The target is a chalcone isomerase domain-containing protein from Marivivens.

Target sequence: MFRIFIALILIAGPAFARERVQIAGLADPVVIGEASLGVIGITAYDARLYTPNGAPFDWASPMALELDYKRGFSAQDLLRGTETEIRRIEGDTNDIPTVISLLSTCFYAVEDGDSYIAVGNSSDQIDLWRNGTQTCTVTYPDIRKRFLSIWLSDDSRFTSLSRKLRGL

Starting binder: QLSKEDKFEIAAAYVELIEELYKNIDNGFAFFQTLIAFDDFVFENFSDEEYEEFEEYYRRRKRRRRR

The predicted pose of the binder on its target:
């Protein structure tokens, strides 16, 4: 008997849960920042950073980065871009070839409307999800920071996007 | 040392190239590199006020070309 209009909000069906934001592997995800990568009317992707319960950005804490692509990129484009930015941020760190080899299993081609989510529950692991399907788990020292620094560090080439994502 | 007119012309050339690369999925890496090069050029050569002025200039330039 749930159609009584006298506003008995005490009766809550399962339907309330259907509109929650869900990020696989991240507890109680809340968007803390969003931005777009592009220039004057051109958007490569929209980006969102999630933390549990909306906690402020902190490299020591769980997080997820979502990219909603607005144009296509090949898997090779995604990987080459990733390597380029990691090398720029870190310099020629000796184990970059190993990091890139591990990440190479994660990337598939994207088109307008496709998404990737990188979930970092610990400093040494990231899980990537493409359109709701997990494409990889990478376990490697400090991989969350090394990968997500492309978007979330002060050394990011995406200066405005990085600050907006971190809630700065 | 670049004049405002020169900065605007170079920035417009960058944006036009980015627009062209945006259309072609086969040029995704070049698209990213050109976008980064544009950002570097703006960082080195524009104040925030000049960049806002450039954006308006470029939008007007695009509207005139479509006519």
């Amino acid at each position: 008997m749930f159609r009584i209009f006298i506003a008995l909000i005490l009766i809550a069906g399962p339907a309330f849960a259907r509109e929650r934001v869900q990020i696989a592997g991240l507890a109680d995800p809340v968007v803390i920042g969003e931005a777009s990568l592009g220039v004057i009317g051109i958007t490569a992707y929209d980006a969102r950073l999630y933390t549990p319960n909306g906690a402020p950005f902190d490299w020591a804490s769980p997080m997820a980065l979502e990219l909603d692509y607005k144009r296509g990129f090949s898997a090779q484009d995604l990987l080459r871009g990733t390597e380029t930015e990691i090398r720029r941020i870190e310099g020629d760190t000796n184990d970059i070839p190993t990091v890139i080899s591990l990440l190479s299993t994660c990337f598939y081609a994207v088109e307008d409307g496709d998404s990737y989510i990188a979930v970092g529950n610990s400093s040494d692991q990231i899980d990537l999800w493409r359109n709701g399907t997990q494409t990889c788990t990478v376990t490697y020292p400090d991989i969350r920071k090394r990968f997500l620094s492309i978007w979330l560090s002060d050394d990011s080439r995406f200066t405005s996007l990085s600050r907006k994502l971190r809630g700065l | 040392q670049l004049s405002k007119e020169d900065k605007f012309e170079i920035a417009a050339a960058y944006v036009e190239l980015i627009e062209e690369l945006y259309k072609n999925i086969d040029n995704g890496f070049a698209f990213f590199q050109t976008l980064i090069a544009f950002d570097d050029f703006v960082f080195e050569n524009f104040s925030d006020e000049e960049y806002e002025e450039f954006e308006e200039y470029y939008r007007r330039r695009k509207r005139r070309r479509r006519r």

All structures and effects are computed rather than measured, with each effect drawn from comparing predicted interfaces.

## Mutant 1

Problem: Does Tyr22Ile/Phe29Glu impair binding to the target?

Solution: Yes, predicted binding falls below the baseline, the starting binder. Position 22 in helix 1 keeps target Ile42 but loses Arg71. In helix 2, Glu29 forms a salt bridge with target Arg80, which apparently cannot offset that loss and the loss of Phe29's contacts with Asp77 and Gly81.

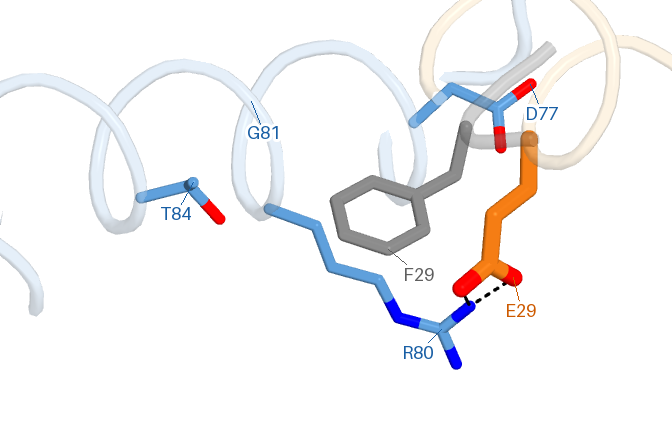
Phe29Glu near target Asp77, Arg80 and Gly81, with the old side chain gray, the new orange and target residues blue. Dashes in these pictures mark polar contacts in a single prediction; only those that persist from model to model count as bonds in the text.

## Mutant 2

Problem: Should I prioritize Ile18Phe/Tyr22Trp?

Solution: No, expected binding falls. Position 18 in helix 1 still meets target Val39 and Ile42, and position 22 still meets target Ile42 and Arg71. These unchanged contacts do not explain the decline.

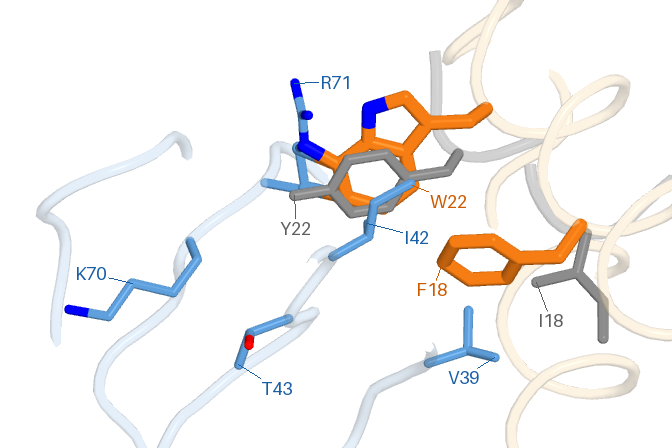
Ile18Phe/Tyr22Trp near target Val39, Ile42 and Arg71.

## Mutant 3

Problem: Before I order Glu19Phe/Asn24Trp/Phe32Gly, does it hurt binding?

Solution: Yes, modelled binding suffers. Position 19 keeps target Ile42, while loop position 24 loses a faint contact with Arg71. The likeliest cost is Gly32, which removes a ring from target Leu37 and Phe73 and may loosen helix 2.

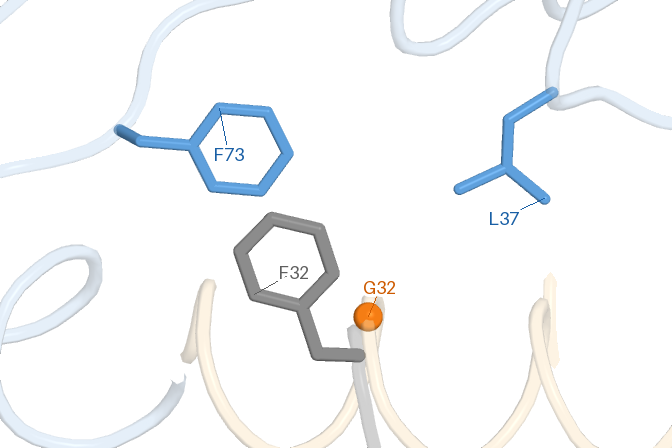
Phe32Gly near target Leu37 and Phe73.

## Mutant 4

Problem: Leu21Tyr/Tyr22His/Leu35Gln would impair recognition. True?

Solution: Not true; predicted recognition stays about steady. Position 21 loses its backbone hydrogen bond to target Arg71, but His22 preserves tyrosine's contacts. In helix 2, Gln35 loses target Val39, keeps Leu37 and Gly38, and adds a possibly compensating hydrogen bond to the Gly38 backbone. Binder Phe54 leaves target Ile40.

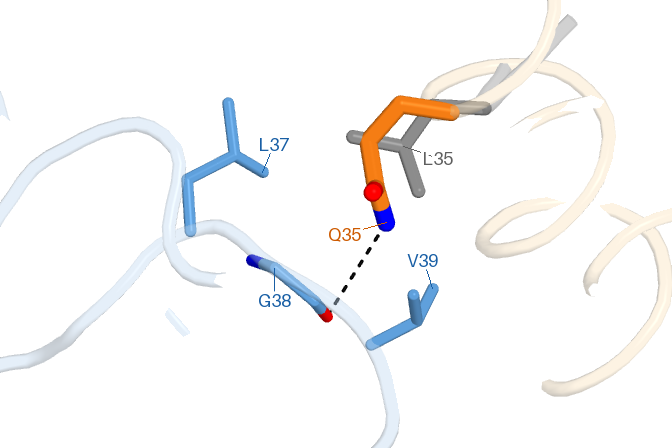
Leu35Gln near target Leu37, Gly38 and Val39.

## Mutant 5

Problem: Does Ile25Gly/Gly28Ser/Phe29Trp impair binding?

Solution: Yes, computed binding weakens. Ser28 gains contact with target Phe73 and a hydrogen bond to Asp77, and Trp29 retains phenylalanine's partners. However, Gly25 gives up target Gly72 and may make the binder's loop too flexible.

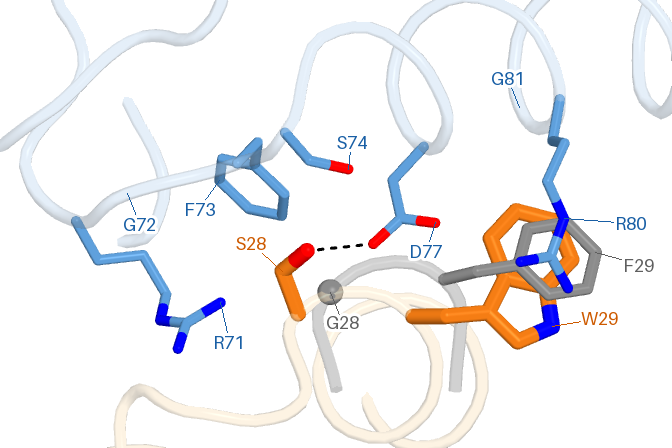
Gly28Ser/Phe29Trp near target Phe73, Asp77, Arg80 and Gly81.

## Mutant 6

Problem: Should I prioritize Ile25Tyr/Tyr51Val?

Solution: There is no particular reason to, as predicted binding hardly changes. Tyr25 keeps target Gly72 and adds Arg71. In helix 3, Val51 gives up only glancing contacts with target Val39 and Ile40.

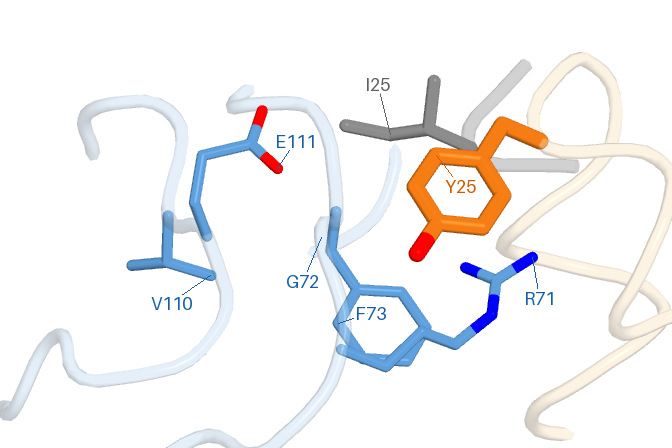
Ile25Tyr near target Arg71 and Gly72.

## Mutant 7

Problem: Before ordering Tyr22Phe/Phe38Met, should I expect it to hurt binding?

Solution: No, the prediction is essentially neutral. Phe22 still lies against target Ile42 and Arg71, suggesting that the hydroxyl is dispensable. In helix 2, Met38 supplies another nonpolar partner for target Val39.

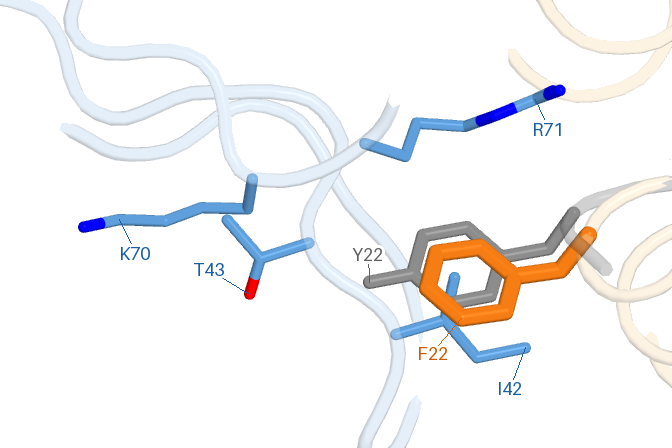
Tyr22Phe near target Ile42 and Arg71.

## Mutant 8

Problem: Ile18Phe/Ile25Tyr/Phe32Ile would impair recognition. True?

Solution: True, modelled recognition declines. Tyr25 again adds target Arg71, but position 18 loses Ile42 and position 32 loses Leu37, keeping only Phe73. Since Tyr25 was tolerated earlier, the lost hydrophobic contacts are likelier causes.

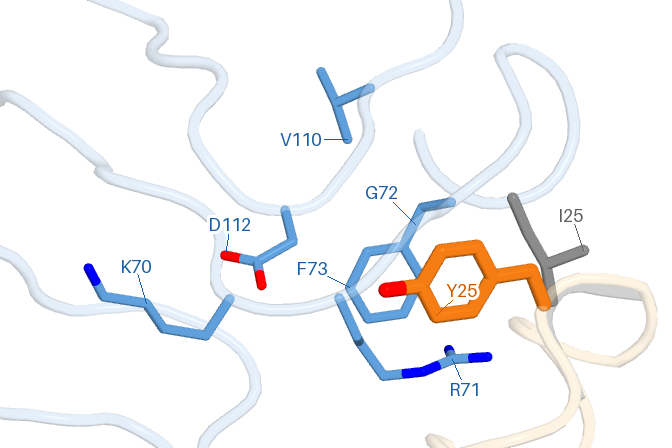
Ile25Tyr near target Arg71 and Gly72.

## Mutant 9

Problem: Does Gly28Pro/Phe32Tyr impair binding?

Solution: Yes, predicted binding drops sharply, and the binder cannot be placed reliably. Proline could distort helix 2 where Gly28 skims target Arg71, Phe73 and Asp77. Tyrosine could bury a hydroxyl where Phe32 meets target Leu37 and Phe73.

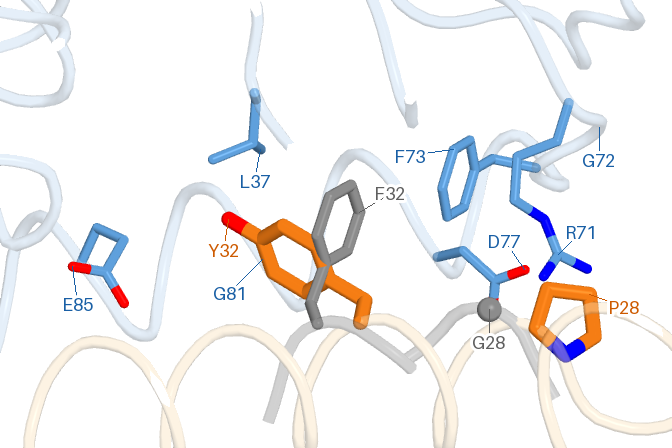
Gly28Pro/Phe32Tyr near target Leu37, Phe73 and Asp77.

## Mutant 10

Problem: Should I prioritize Glu19Asp/Leu35Arg/Asp39Glu?

Solution: No, expected binding falls steeply, and the new contacts are uncertain. In the baseline, Glu19 meets target Ile42, and Asp39 grazes Arg157. Leu35 covers target Leu37, Gly38 and Val39, a nonpolar strand where arginine's charge plausibly fits badly.

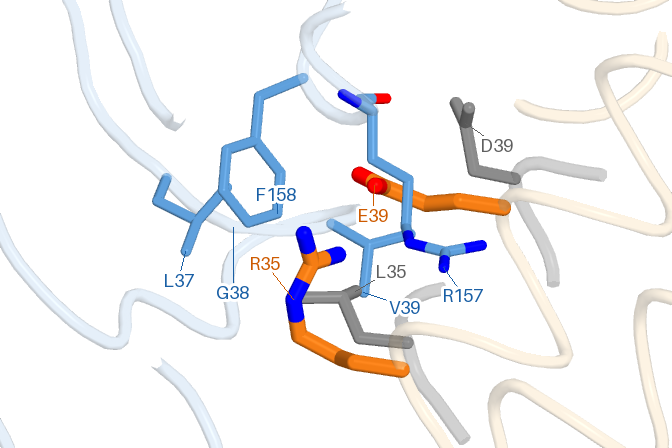
Leu35Arg/Asp39Glu near target Leu37, Val39 and Arg157.

## Mutant 11

Problem: Before I order Gln33Leu/Leu35Asn, does it hurt binding?

Solution: Yes, computed binding suffers greatly, with no dependable placement. Gln33 only brushes target Thr84, so suspicion falls on position 35. Asparagine is shorter than the tolerated glutamine and may bring polarity to the target strand without a compensating bond.

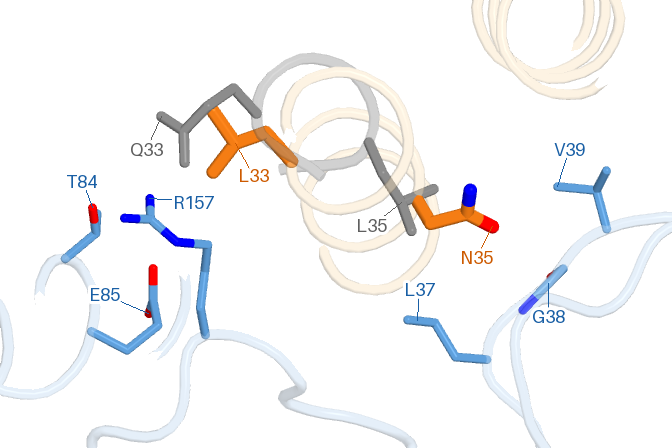
Gln33Leu/Leu35Asn near target Leu37, Gly38 and Thr84.

## Mutant 12

Problem: Ile25Trp/Gln33Leu/Asp40Glu would impair recognition. True?

Solution: True, predicted recognition weakens. Trp25 adds target Arg71, Leu33 has no lasting contact, and Glu40 preserves the salt bridge to target Arg157. Binder Phe32 shifts from target Phe73 to Phe158, hinting at a less favorable seating of helix 2.

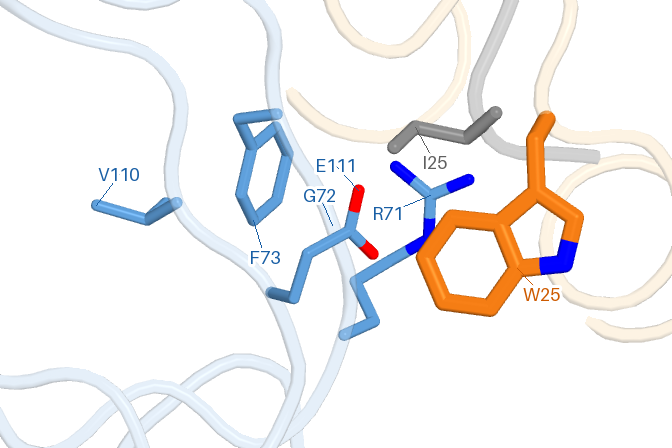
Ile25Trp near target Arg71, Gly72 and Phe73.

## Mutant 13

Problem: Does Asn24Trp/Phe29Ala/Phe31Leu impair binding?

Solution: Yes, modelled binding falls. Trp24 gains a backbone hydrogen bond to target Arg71, but Ala29 leaves target Arg80 and Gly81. Leu31 keeps target Arg71 and Phe73 while losing Ile42 and Ala44. Removing two rings from helix 2 probably leaves too much surface uncovered.

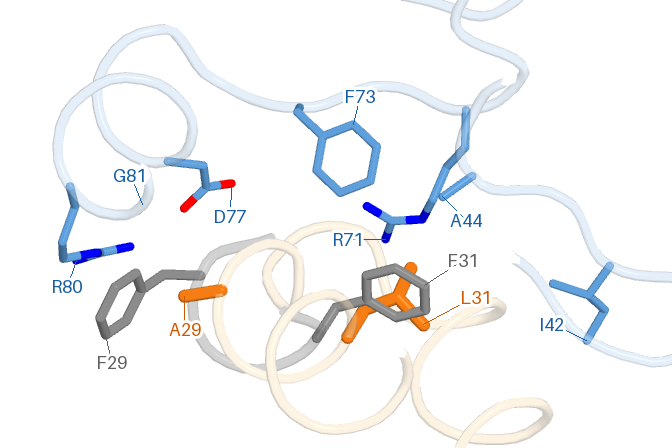
Phe29Ala/Phe31Leu near target Ile42, Ala44, Phe73 and Arg80.

## Mutant 14

Problem: Should I prioritize Leu21Asn/Phe38Gln?

Solution: No, expected binding falls, and the binder's position is uncertain. Leu21 bonds to target Arg71 through its backbone, and Phe38 rests against target Val39. Polar replacements may weaken both the binder's core and its hydrophobic interface.

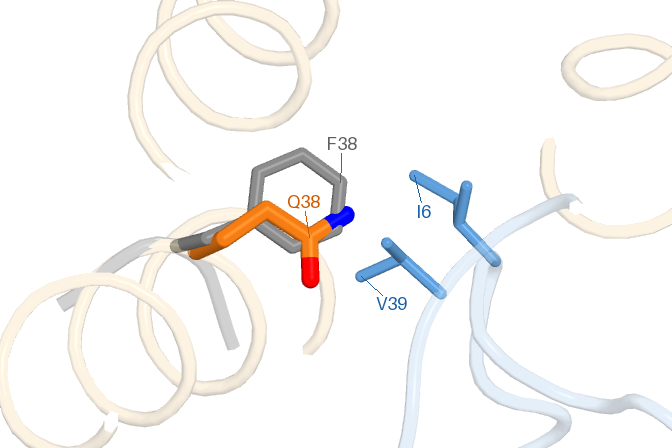
Phe38Gln near target Val39.

## Mutant 15

Problem: Before I order Ile36Ala/Phe43Lys, does it hurt binding?

Solution: No, it is predicted to help. In helix 2, Ala36 retains target Arg157 and Phe158 with less bulk, and binder Asp39 now reaches Phe158. Where Phe43 had no lasting contact, lysine hydrogen-bonds to target Thr159 and the Arg157 backbone. Either mutation could be responsible, and both enter the baseline.

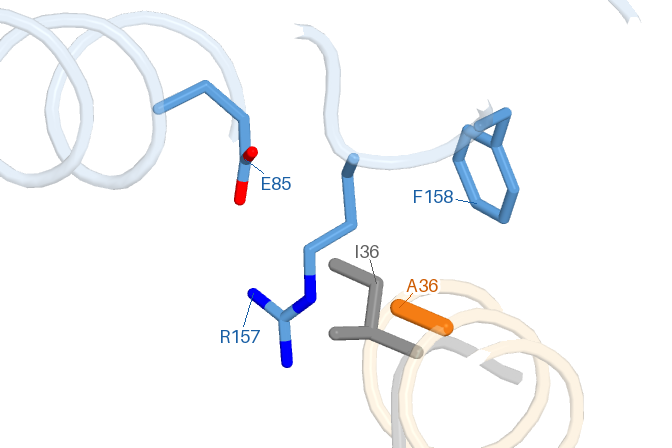
Ile36Ala near target Arg157 and Phe158.

## Mutant 16

Problem: Glu19Lys/Asp26Glu/Leu35Val would impair recognition. True?

Solution: True, computed recognition falls below the new baseline. Lys19 adds a hydrogen bond to the target Ile40 backbone, and position 26 stays marginal. Valine seems too short at 35, keeping target Leu37 but losing Gly38, Val39 and Phe158. Binder Phe31 and Asp39 also lose target Arg71 and Phe158, respectively.

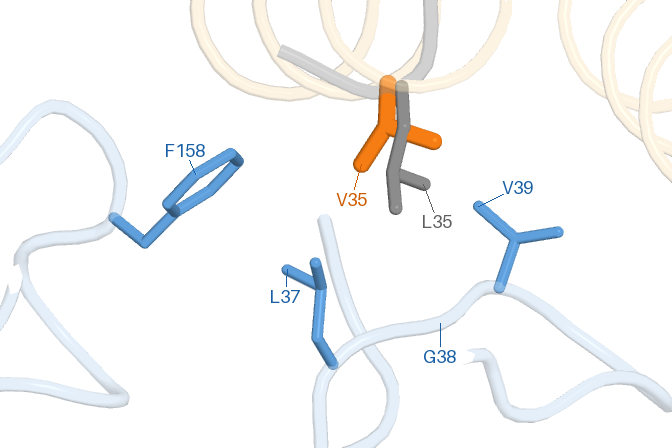
Leu35Val near target Leu37, Gly38, Val39 and Phe158.

## Mutant 17

Problem: Does Leu35His/Glu55Val impair binding?

Solution: Yes, predicted binding weakens. Position 55 in helix 3 keeps target Ile40, while His35 bonds to the target Gly38 backbone but loses Phe158. Despite gains elsewhere, binder Glu19 and Phe31 leave target Ile42, and Phe31 leaves Arg71, suggesting a poorer overall fit.

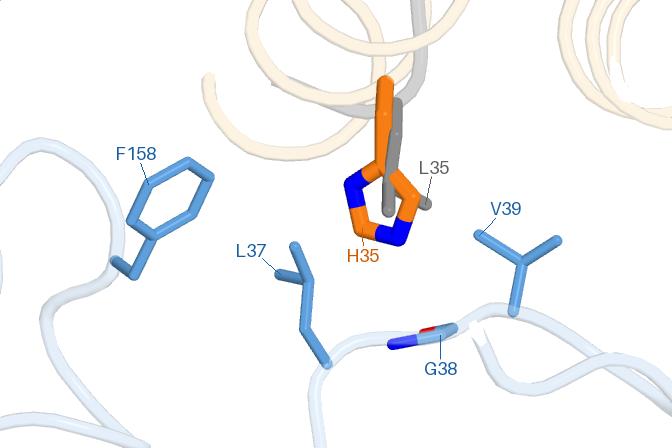
Leu35His near target Leu37, Gly38, Val39 and Phe158.

## Mutant 18

Problem: Should I prioritize Asp26Lys/Phe29Trp/Asp39Phe?

Solution: Yes, expected binding rises, and all three join the baseline. Lys26 has no lasting contact, and Trp29 keeps target Arg80 and Gly81 but loses Asp77. Phe39 extends from target Phe158 to Leu37 and Arg157. This broader nonpolar contact may outweigh losses elsewhere, including binder Lys43's bond to target Thr159, although no mutant isolates it.

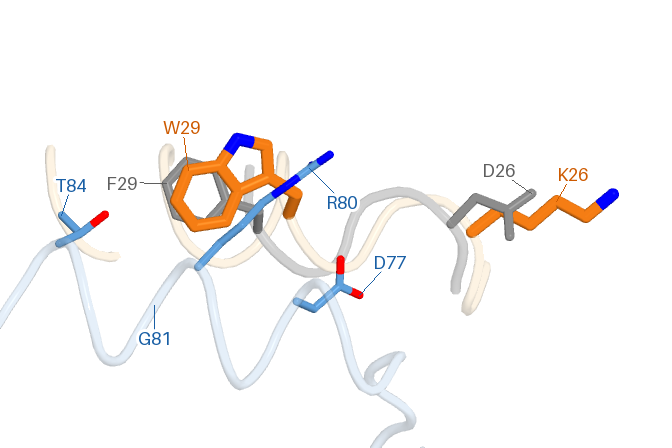
Asp26Lys/Phe29Trp near target Asp77, Arg80 and Gly81.

## The resulting binder

The best design carries Asp26Lys/Phe29Trp/Ile36Ala/Asp39Phe/Phe43Lys. It is predicted to bind far better than the starting binder, with a confidently modelled interface.

Final sequence: QLSKEDKFEIAAAYVELIEELYKNIKNGWAFFQTLAAFFDFVKENFSDEEYEEFEEYYRRRKRRRRR

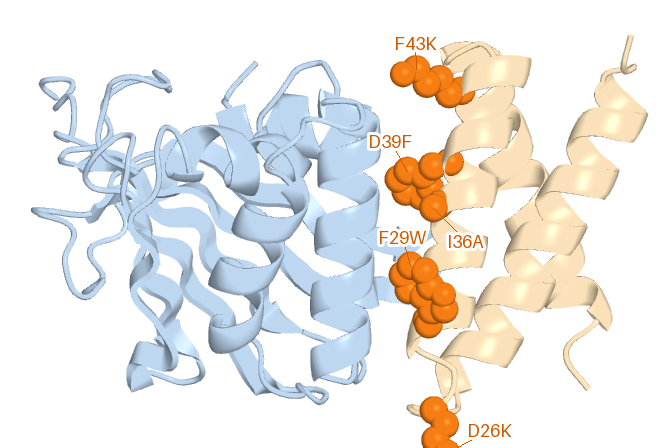
The final complex, with the target pale blue, the binder pale orange and changed side chains as orange spheres.

## What the target wants

The predictions favor an aromatic face on binder helix 2. Trp29 covers target Arg80 and Gly81, Phe31 spans Ile42, Ala44, Arg71 and Phe73, and Phe32 ends up against Gly81 and Glu85. Phe39 lies against target Leu37, Arg157 and Phe158, while small Ala36 and acidic Asp40 also meet Arg157. Lys43 accompanies an improvement, but its hydrogen bonds do not persist.

Along the target's Leu37 to Ile42 stretch, the predictions favor keeping binder Ile18, Leu35 and a nonpolar residue at 38, with helix 3 covering target Ile40. Position 22 suits a single ring (tyrosine, phenylalanine or histidine) beside target Ile42 and Arg71. Position 25 accepts isoleucine or tyrosine beside target Gly72.

They disfavor mutants that remove the rings at 29, 31 or 32, or that carry phenylalanine at 18, proline at 28 or tyrosine at 32. At 35, only glutamine appears in a mutant that holds level; mutants with arginine, asparagine, valine or histidine all decline. Because every mutant combines mutations, these single-position preferences remain inferences.